# Tuning a minibinder against an actinomycete acetyltransferase

The starting design is a 64-residue minibinder with three helices and an N-terminal loop that reaches into its target, an acetyltransferase from Actinomycetes.

Target sequence: MSTDPTTVLTTGRLAVRRWRAGDRERAFDLYSRTEVTRWLGRSRTLEQLVEADALIERFRTRSADPRYGVWAVERRDTGVVAGSVLLVPIPDGGGEVEVGWHFHPDSWGHGFATEAARAAAAKGFADGLAEIYAVTHPDNHASQAVCRRLGMTALGRTDRWYGTELAAFRLAAPR

Starting binder: YGGGAAMITDEQWDAFRKLARYPDDVLDPDKVPDPELKRKLELLLKYFSRDEIRRIREIVKAAL

Folding the sequences together gives this model.
Amino acid sequence: MSTDPTTVLTTGRLAVRRWRAGDRERAFDLYSRTEVTRWLGRSRTLEQLVEADALIERFRTRSADPRYGVWAVERRDTGVVAGSVLLVPIPDGGGEVEVGWHFHPDSWGHGFATEAARAAAAKGFADGLAEIYAVTHPDNHASQAVCRRLGMTALGRTDRWYGTELAAFRLAAPR
Amino acid sequence: YGGGAAMITDEQWDAFRKLARYPDDVLDPDKVPDPELKRKLELLLKYFSRDEIRRIREIVKAAL
């Protein structure tokens, strides 16, 4: 588990790793659900298994620079992928980096998003980021709660990114 | 959120499907004769490298 060459980081309960081609059925199960994709901008639910292959290719490309990525979050106890955690530059931003998460409904309610996001943030700071951001749909109260549990500062609503008004949060690197 | 940073938007999926129907690796918008295809390619280039577009196009093409 922790010796897998695709592993990016580990936590007490989770292995954060690069997505693999073999994850296609779990990726499809995760991203074909409206309760997941409704919060993900203008993304639609996946309709065909091959679309999961394209999405995994996107995730792997975003993970090519070791500072950044969209990573699979695997439970260490079961080997099941619970979701994604991400640390990526925000498109059309001034260099700002976003932490984010997308978890399968069967994995909600365990604190996995907070655990994974905390680890991703710590990695970003260790790699030299001075600060990170999270942006979320203003009605996504569950994700905003994760931001608060991470100790992020609420910035209010902004339309700086993604062409829409979002709730924004910021976390500075620890001193 | 992760929209265009991590995901593929509905407009981007449509663009990949349109590109997948053409036989050639037309990844330079200035050499694309079809204005609609040129616009779709320009949409993708905002967020994807040419290598990324090529690879995802091939995956989508296999589904057609």

In the binder's loop, Y1 lies against target V135 and Y162, while M7 sits in a largely hydrophobic pocket formed by target Y31, L40, S43, L55, F59 and H102. Binder helix 1 meets target R44 and E51, and helix 3 runs along the target's helical surface from V50 to T61.

All structures and binding changes here are computed from modelled interfaces, not measured. Each design is built on and compared with the best so far, called the template.

## 1. G3→I + Y47→R

With G3→I + Y47→R, predicted binding is reduced. In the binder's loop, G3 only grazes the target, whereas isoleucine reaches target Y31, F59, V70, L86 and H102. On binder helix 2, arginine trades contact with target P91 for a salt bridge to D92. Meanwhile, binder Y1 and G4 lose backbone hydrogen bonds and M7 loses target L40. Disturbing the loop may outweigh the new contacts, though neither substitution can be blamed alone. Both are dropped.

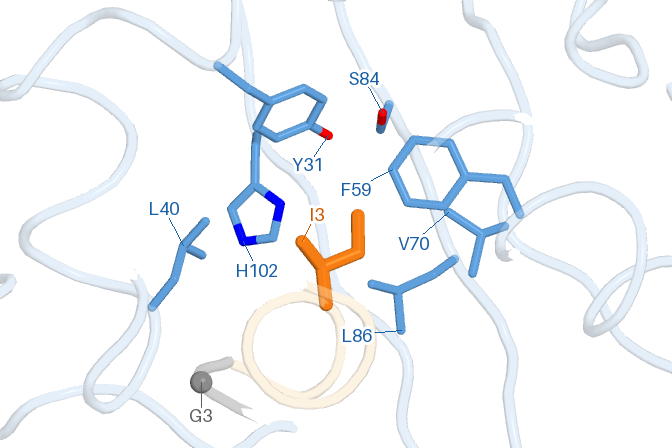
G3→I, with the old binder laid onto the new pose, shows the old residue in gray, the new one in orange and target residues including Y31, F59 and H102 in blue. Each close-up shows one of several predicted models, with close polar atoms joined by dashes; the text follows the consensus of the predictions, so the two can differ.

## 2. D10→E + V60→F

The modelled interaction gets stronger with D10→E + V60→F. On binder helix 3, V60 has no consistent partner, but the larger phenylalanine covers target V50, E51 and A54. On helix 1, glutamate keeps the salt bridge to target R44, although it loses a backbone hydrogen bond to R42 and approaches the like-charged E47. Added nonpolar burial is a plausible explanation, but the substitutions arrive together. Both enter the template.

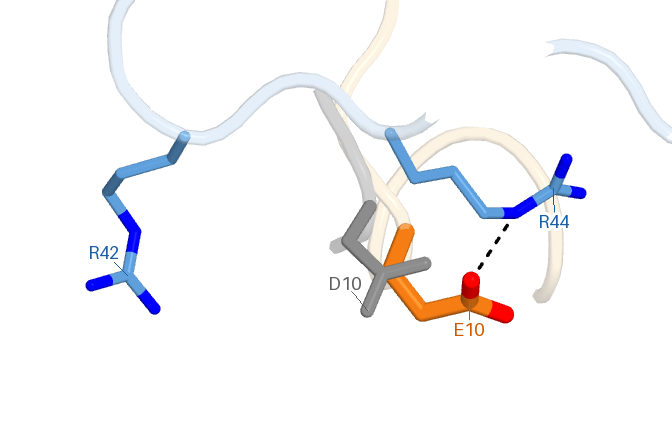
D10→E is shown with target R42 and R44.

## 3. G2→S

G2→S leaves predicted binding essentially unchanged. The loop glycine only skims the target, while serine touches target L86 and hydrogen-bonds to H102. These additions bring no clear benefit, and the template keeps glycine.

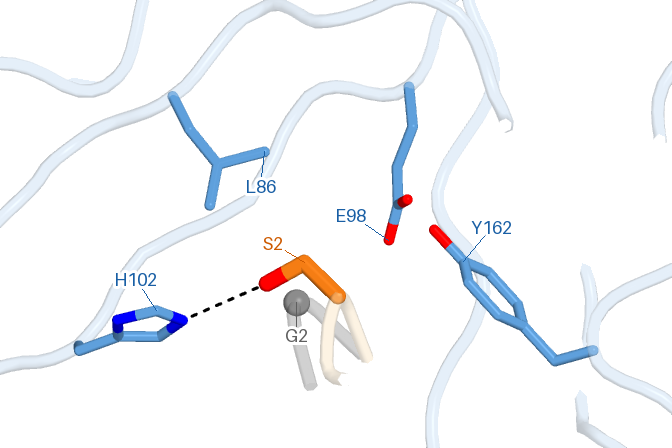
G2→S appears among target L86, E98, H102 and Y162.

## 4. F60→N

F60→N is expected to reduce affinity. The small, polar asparagine hardly reaches target V50 and gives up E51 and A54, while binder W13 loses target L46. This suggests that the end of helix 3 needs a hydrophobic side chain facing the target's valine and alanine. F60 stays.

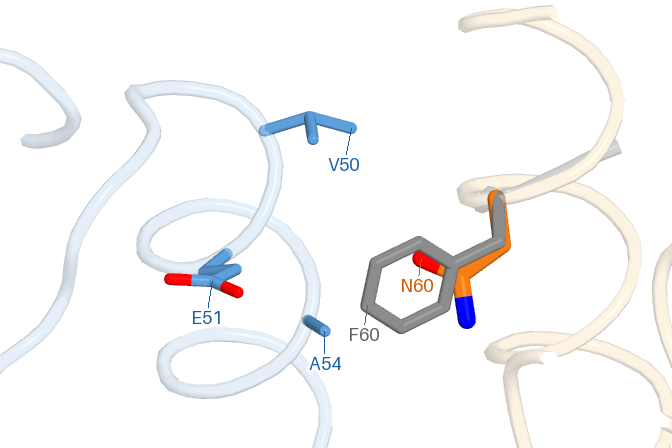
F60→N is drawn beside target V50, E51 and A54.

## 5. Y47→L

Y47→L is predicted to be harmless. In the template, this helix 2 tyrosine only brushes target R58 and D92. Leucine hydrogen-bonds to R58 through its backbone, which requires no particular side chain. The ring seems dispensable, but without a gain the template stands.

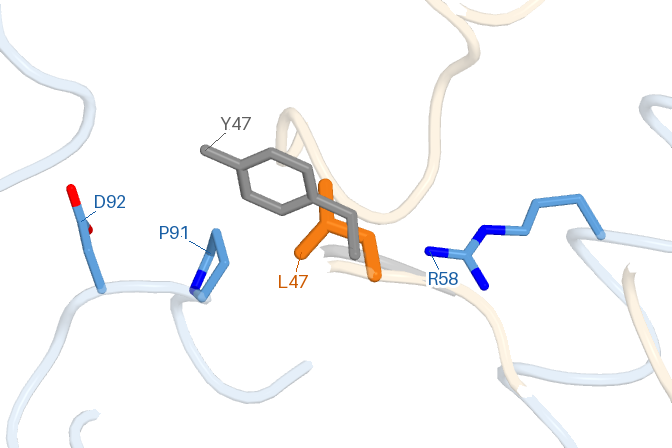
Y47→L is shown near target R58, P91 and D92.

## 6. Y1→M

Predicted binding holds steady with Y1→M. The binder's first residue leaves target G41, V135, Y162 and L166 and settles against W101, moving its backbone hydrogen bond there from V135. One anchorage apparently compensates for the other. Y1 is retained.

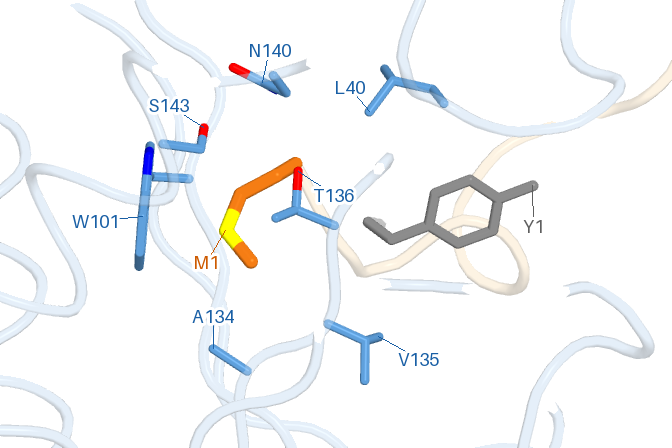
Y1→M appears with target residues including W101, V135 and T136.

## 7. E52→V

E52→V brings a predicted loss. On binder helix 3, glutamate forms a salt bridge with target R58 and rests against T61. The short valine keeps only T61. Losing touch with R58 is the likely cost, and valine's low helix propensity may add to it. The template keeps E52.

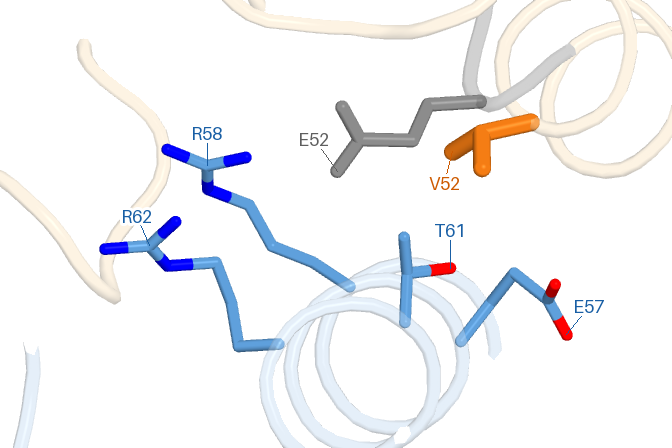
E52→V is shown with target E57, R58, T61 and R62.

## 8. F60→I

F60→I makes little difference to predicted binding. Isoleucine holds none of the ring's contacts with target V50, E51 and A54 consistently, although neighboring binder I59 picks up A54. The contacts do not fully explain why it fares better than asparagine, but hydrophobic character may matter more than the ring itself. F60 remains.

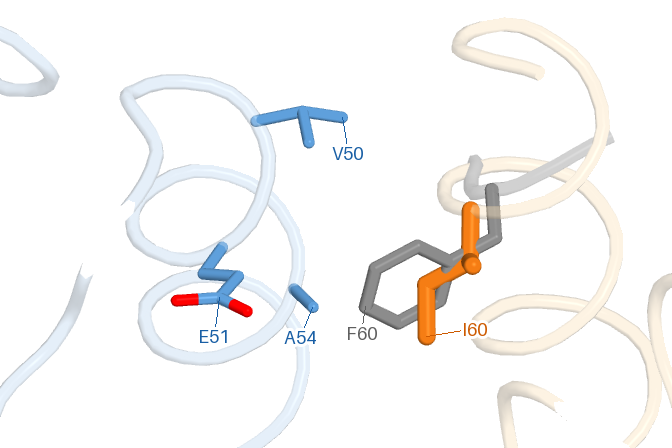
F60→I is drawn with target V50, E51 and A54.

## 9. F48→Y

The modelled interaction is about as strong with F48→Y. In the loop between binder helices 2 and 3, either ring leans on target R58, as aromatics often do with arginine. The hydroxyl adds no contact, and the substitution is left out.

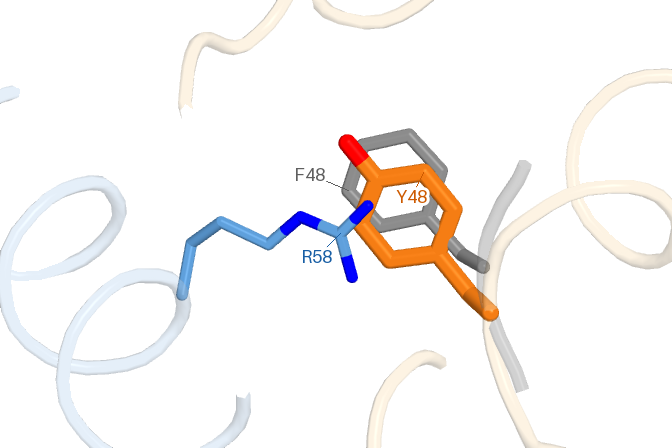
F48→Y is shown beside target R58.

## 10. R17→Y

R17→Y is expected to enhance affinity. On binder helix 1, arginine forms a salt bridge with target E51 but also lies near the positive R44. Tyrosine lies against E51 and hydrogen-bonds to both it and target Q48, while binder I56 gains target A54. A neutral, polar ring probably suits this mixed-charge patch by engaging the glutamate without repelling the arginine. Y17 joins the template.

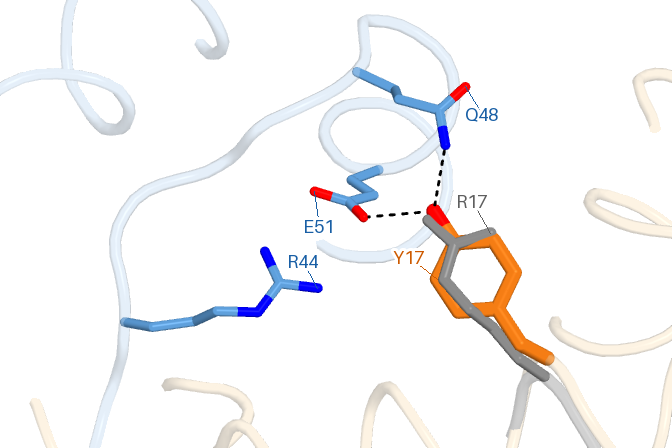
R17→Y appears with target R44, Q48 and E51.

## 11. G2→Q + E10→H

Together, G2→Q + E10→H leave predicted binding unchanged. Unlike the loosely placed glycine, binder Q2 makes backbone hydrogen bonds to target E98, H102 and V135, taking over the last from binder Y1. On helix 1, histidine still touches target R44 but loses both the salt bridge and the like-charge approach to target E47. Gains and losses may cancel, and neither substitution is kept.

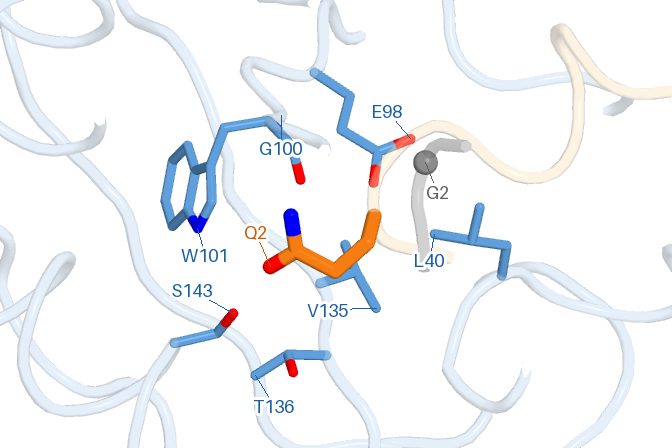
G2→Q is shown with target residues including E98, V135 and T136.

## 12. G2→S

On the current template, G2→S is again neutral for predicted binding. Serine replaces glycine's glancing contacts with a main-chain hydrogen bond to target V135. Its partners differ from those in design 3, suggesting that the loop tip has several comparable arrangements. Glycine stays.

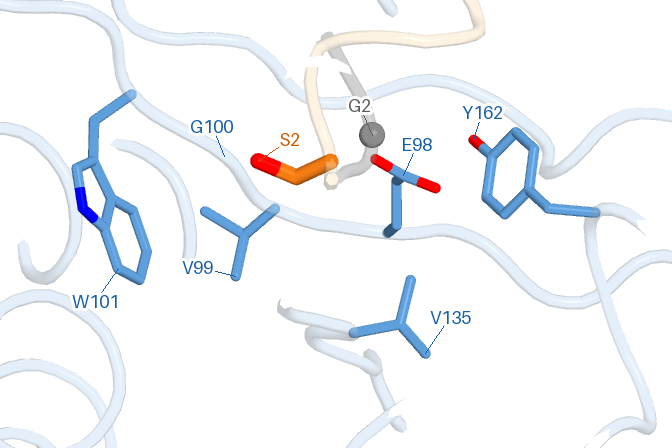
G2→S is drawn near target E98, W101, V135 and Y162.

## 13. G2→S + S49→G

G2→S + S49→G yields no predicted gain or loss. Binder S2 gains backbone hydrogen bonds to target H102 and V135, but binder Y1 loses its own to V135, which looks like an exchange. Position 49, in the loop before helix 3, has no lasting target contact as either residue. The template is unaltered.

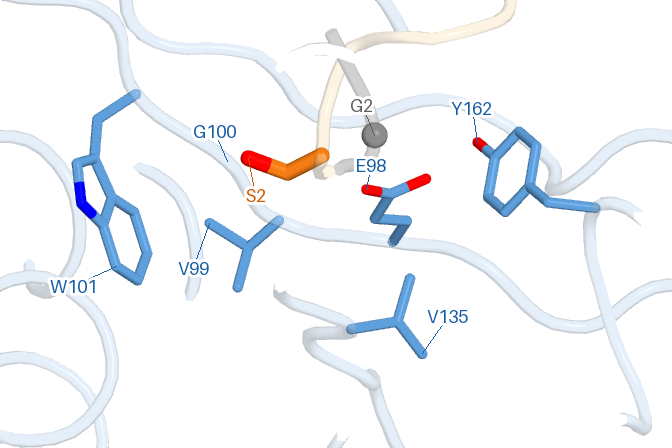
G2→S appears beside target E98, V99, G100, W101, V135 and Y162.

## 14. K46→R

K46→R is not expected to shift affinity. Neither side chain engages the target consistently from binder helix 2, and the charge is conserved. Binder Y47 gains a hydrogen bond to target D92 without evident benefit, so lysine remains.

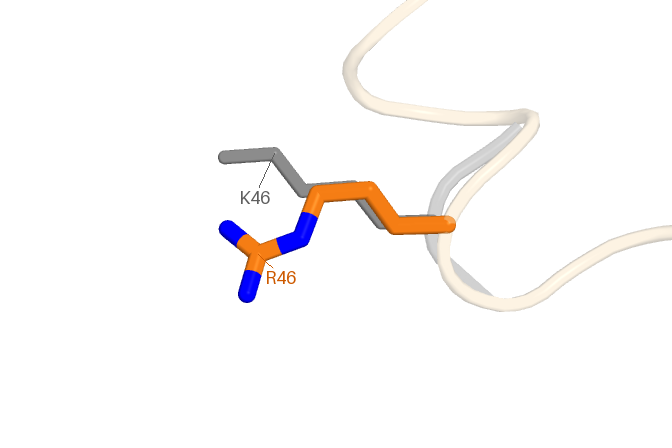
K46→R is shown with no target residue close enough to draw.

## 15. W13→M

Predicted binding is improved by W13→M. On binder helix 1, tryptophan touches target R44, L46, E51 and A54, and methionine keeps only R44 and E51. Binder Y17 also loses its hydrogen bond to target Q48. However, binder I8 gains a main-chain hydrogen bond with target R44 and contact with A54, and the backbone of binder Y1 bonds to target E98. The slimmer, flexible side chain may let the neighboring loop seat better. M13 is carried forward.

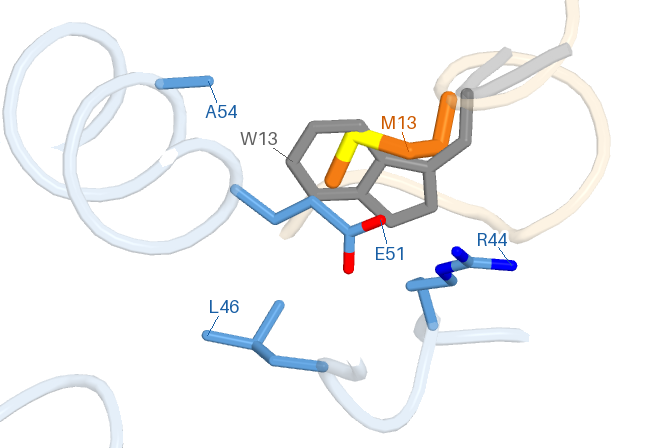
W13→M is shown among target R44, L46, E51 and A54.

## 16. A5→P + M7→F

A5→P + M7→F makes the modelled interaction weaker. In the binder's loop, proline keeps alanine's contact with target P91 and adds a backbone hydrogen bond to R58. Phenylalanine occupies methionine's pocket but misses target S43 and H102. Target R44 also loses its backbone bond to binder I8 and its contact with binder M13. The rigid ring, the constrained proline or both may unseat the loop. Neither is adopted.

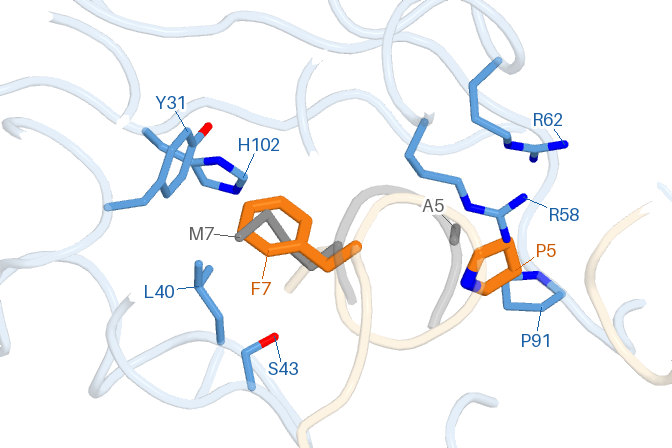
A5→P + M7→F is drawn with target residues including Y31, S43, R58, P91 and H102.

## 17. K38→R

K38→R is predicted to be harmless. This helix 2 position makes no sustained target contact before or after, so a conservative swap has little to act on. The template keeps lysine.

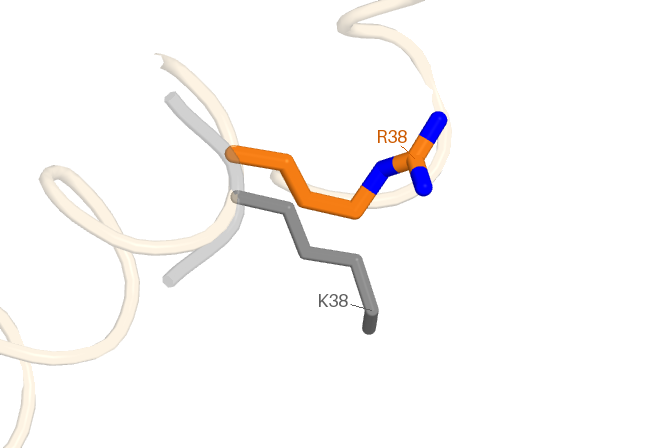
K38→R appears alone, with no target residue near enough to include.

## 18. F48→Y

Repeated on the newer template, F48→Y leaves predicted binding where it is. Either ring still lies against target R58. Backbone hydrogen bonds reshuffle at the binder's N-terminus and binder Y47 loses its bond to target D92, with no apparent net effect. F48 stays.

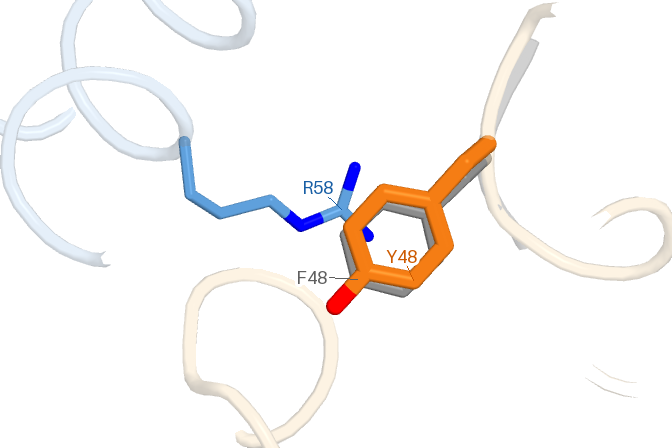
F48→Y is drawn next to target R58.

## 19. Y1→T + E52→L

With Y1→T + E52→L, expected affinity is about the same. Like methionine earlier, threonine leaves the tyrosine's site around target V135 for W101. On helix 3, leucine loses the salt bridge but lies against target E57, R58 and T61. Since valine fails to reach R58, reach may matter more than charge here, although the paired substitution makes that uncertain. Neither is carried forward.

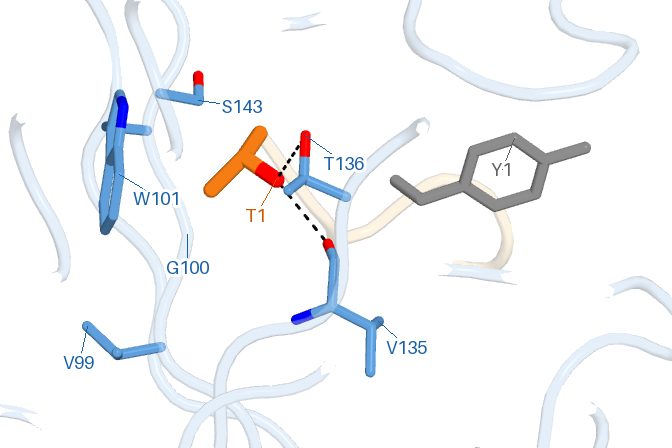
Y1→T, with the old binder laid onto the new pose, is shown near target W101, V135 and T136.

## The resulting design and what the target favors

The best design carries D10→E + W13→M + R17→Y + V60→F. Its predicted binding is far better than the starting design's, and its interface is modelled with confidence.

Final binder: YGGGAAMITEEQMDAFYKLARYPDDVLDPDKVPDPELKRKLELLLKYFSRDEIRRIREIFKAAL

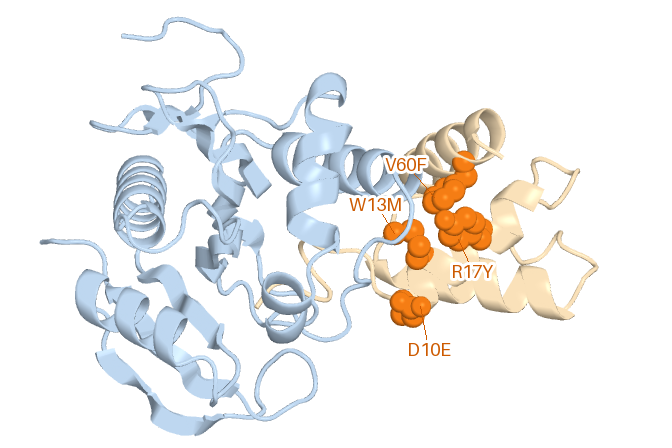
The final complex shows the target in pale blue and the binder in pale orange, with side chains that differ from the start as orange spheres.

The predictions favor an N-terminal loop held by backbone hydrogen bonds, with binder M7 in the pocket around target Y31 and F59, and binder I8 against target A54, L55 and R58. Binder positions 1 and 2 tolerate variety. Be wary of bulk or rigidity at positions 3, 5 and 7, where both paired designs bring predicted losses.

On binder helix 1, the favored combination is a flexible methionine at 13 and a neutral, hydrogen-bonding tyrosine at 17, rather than a bulky tryptophan and a positive charge near target R44. Binder E10 pairs with that arginine, though its charge may be dispensable.

On helix 3, the predictions favor a sizable hydrophobic residue at 60, facing target V50 and A54, and a side chain at 52 long enough to reach target R58, which also accepts either aromatic tried at binder position 48. They disfavor a small polar residue at 60 and a short, branched one at 52. Conservative swaps away from the interface and extra hydrogen bonds at the loop tip offer no predicted gain.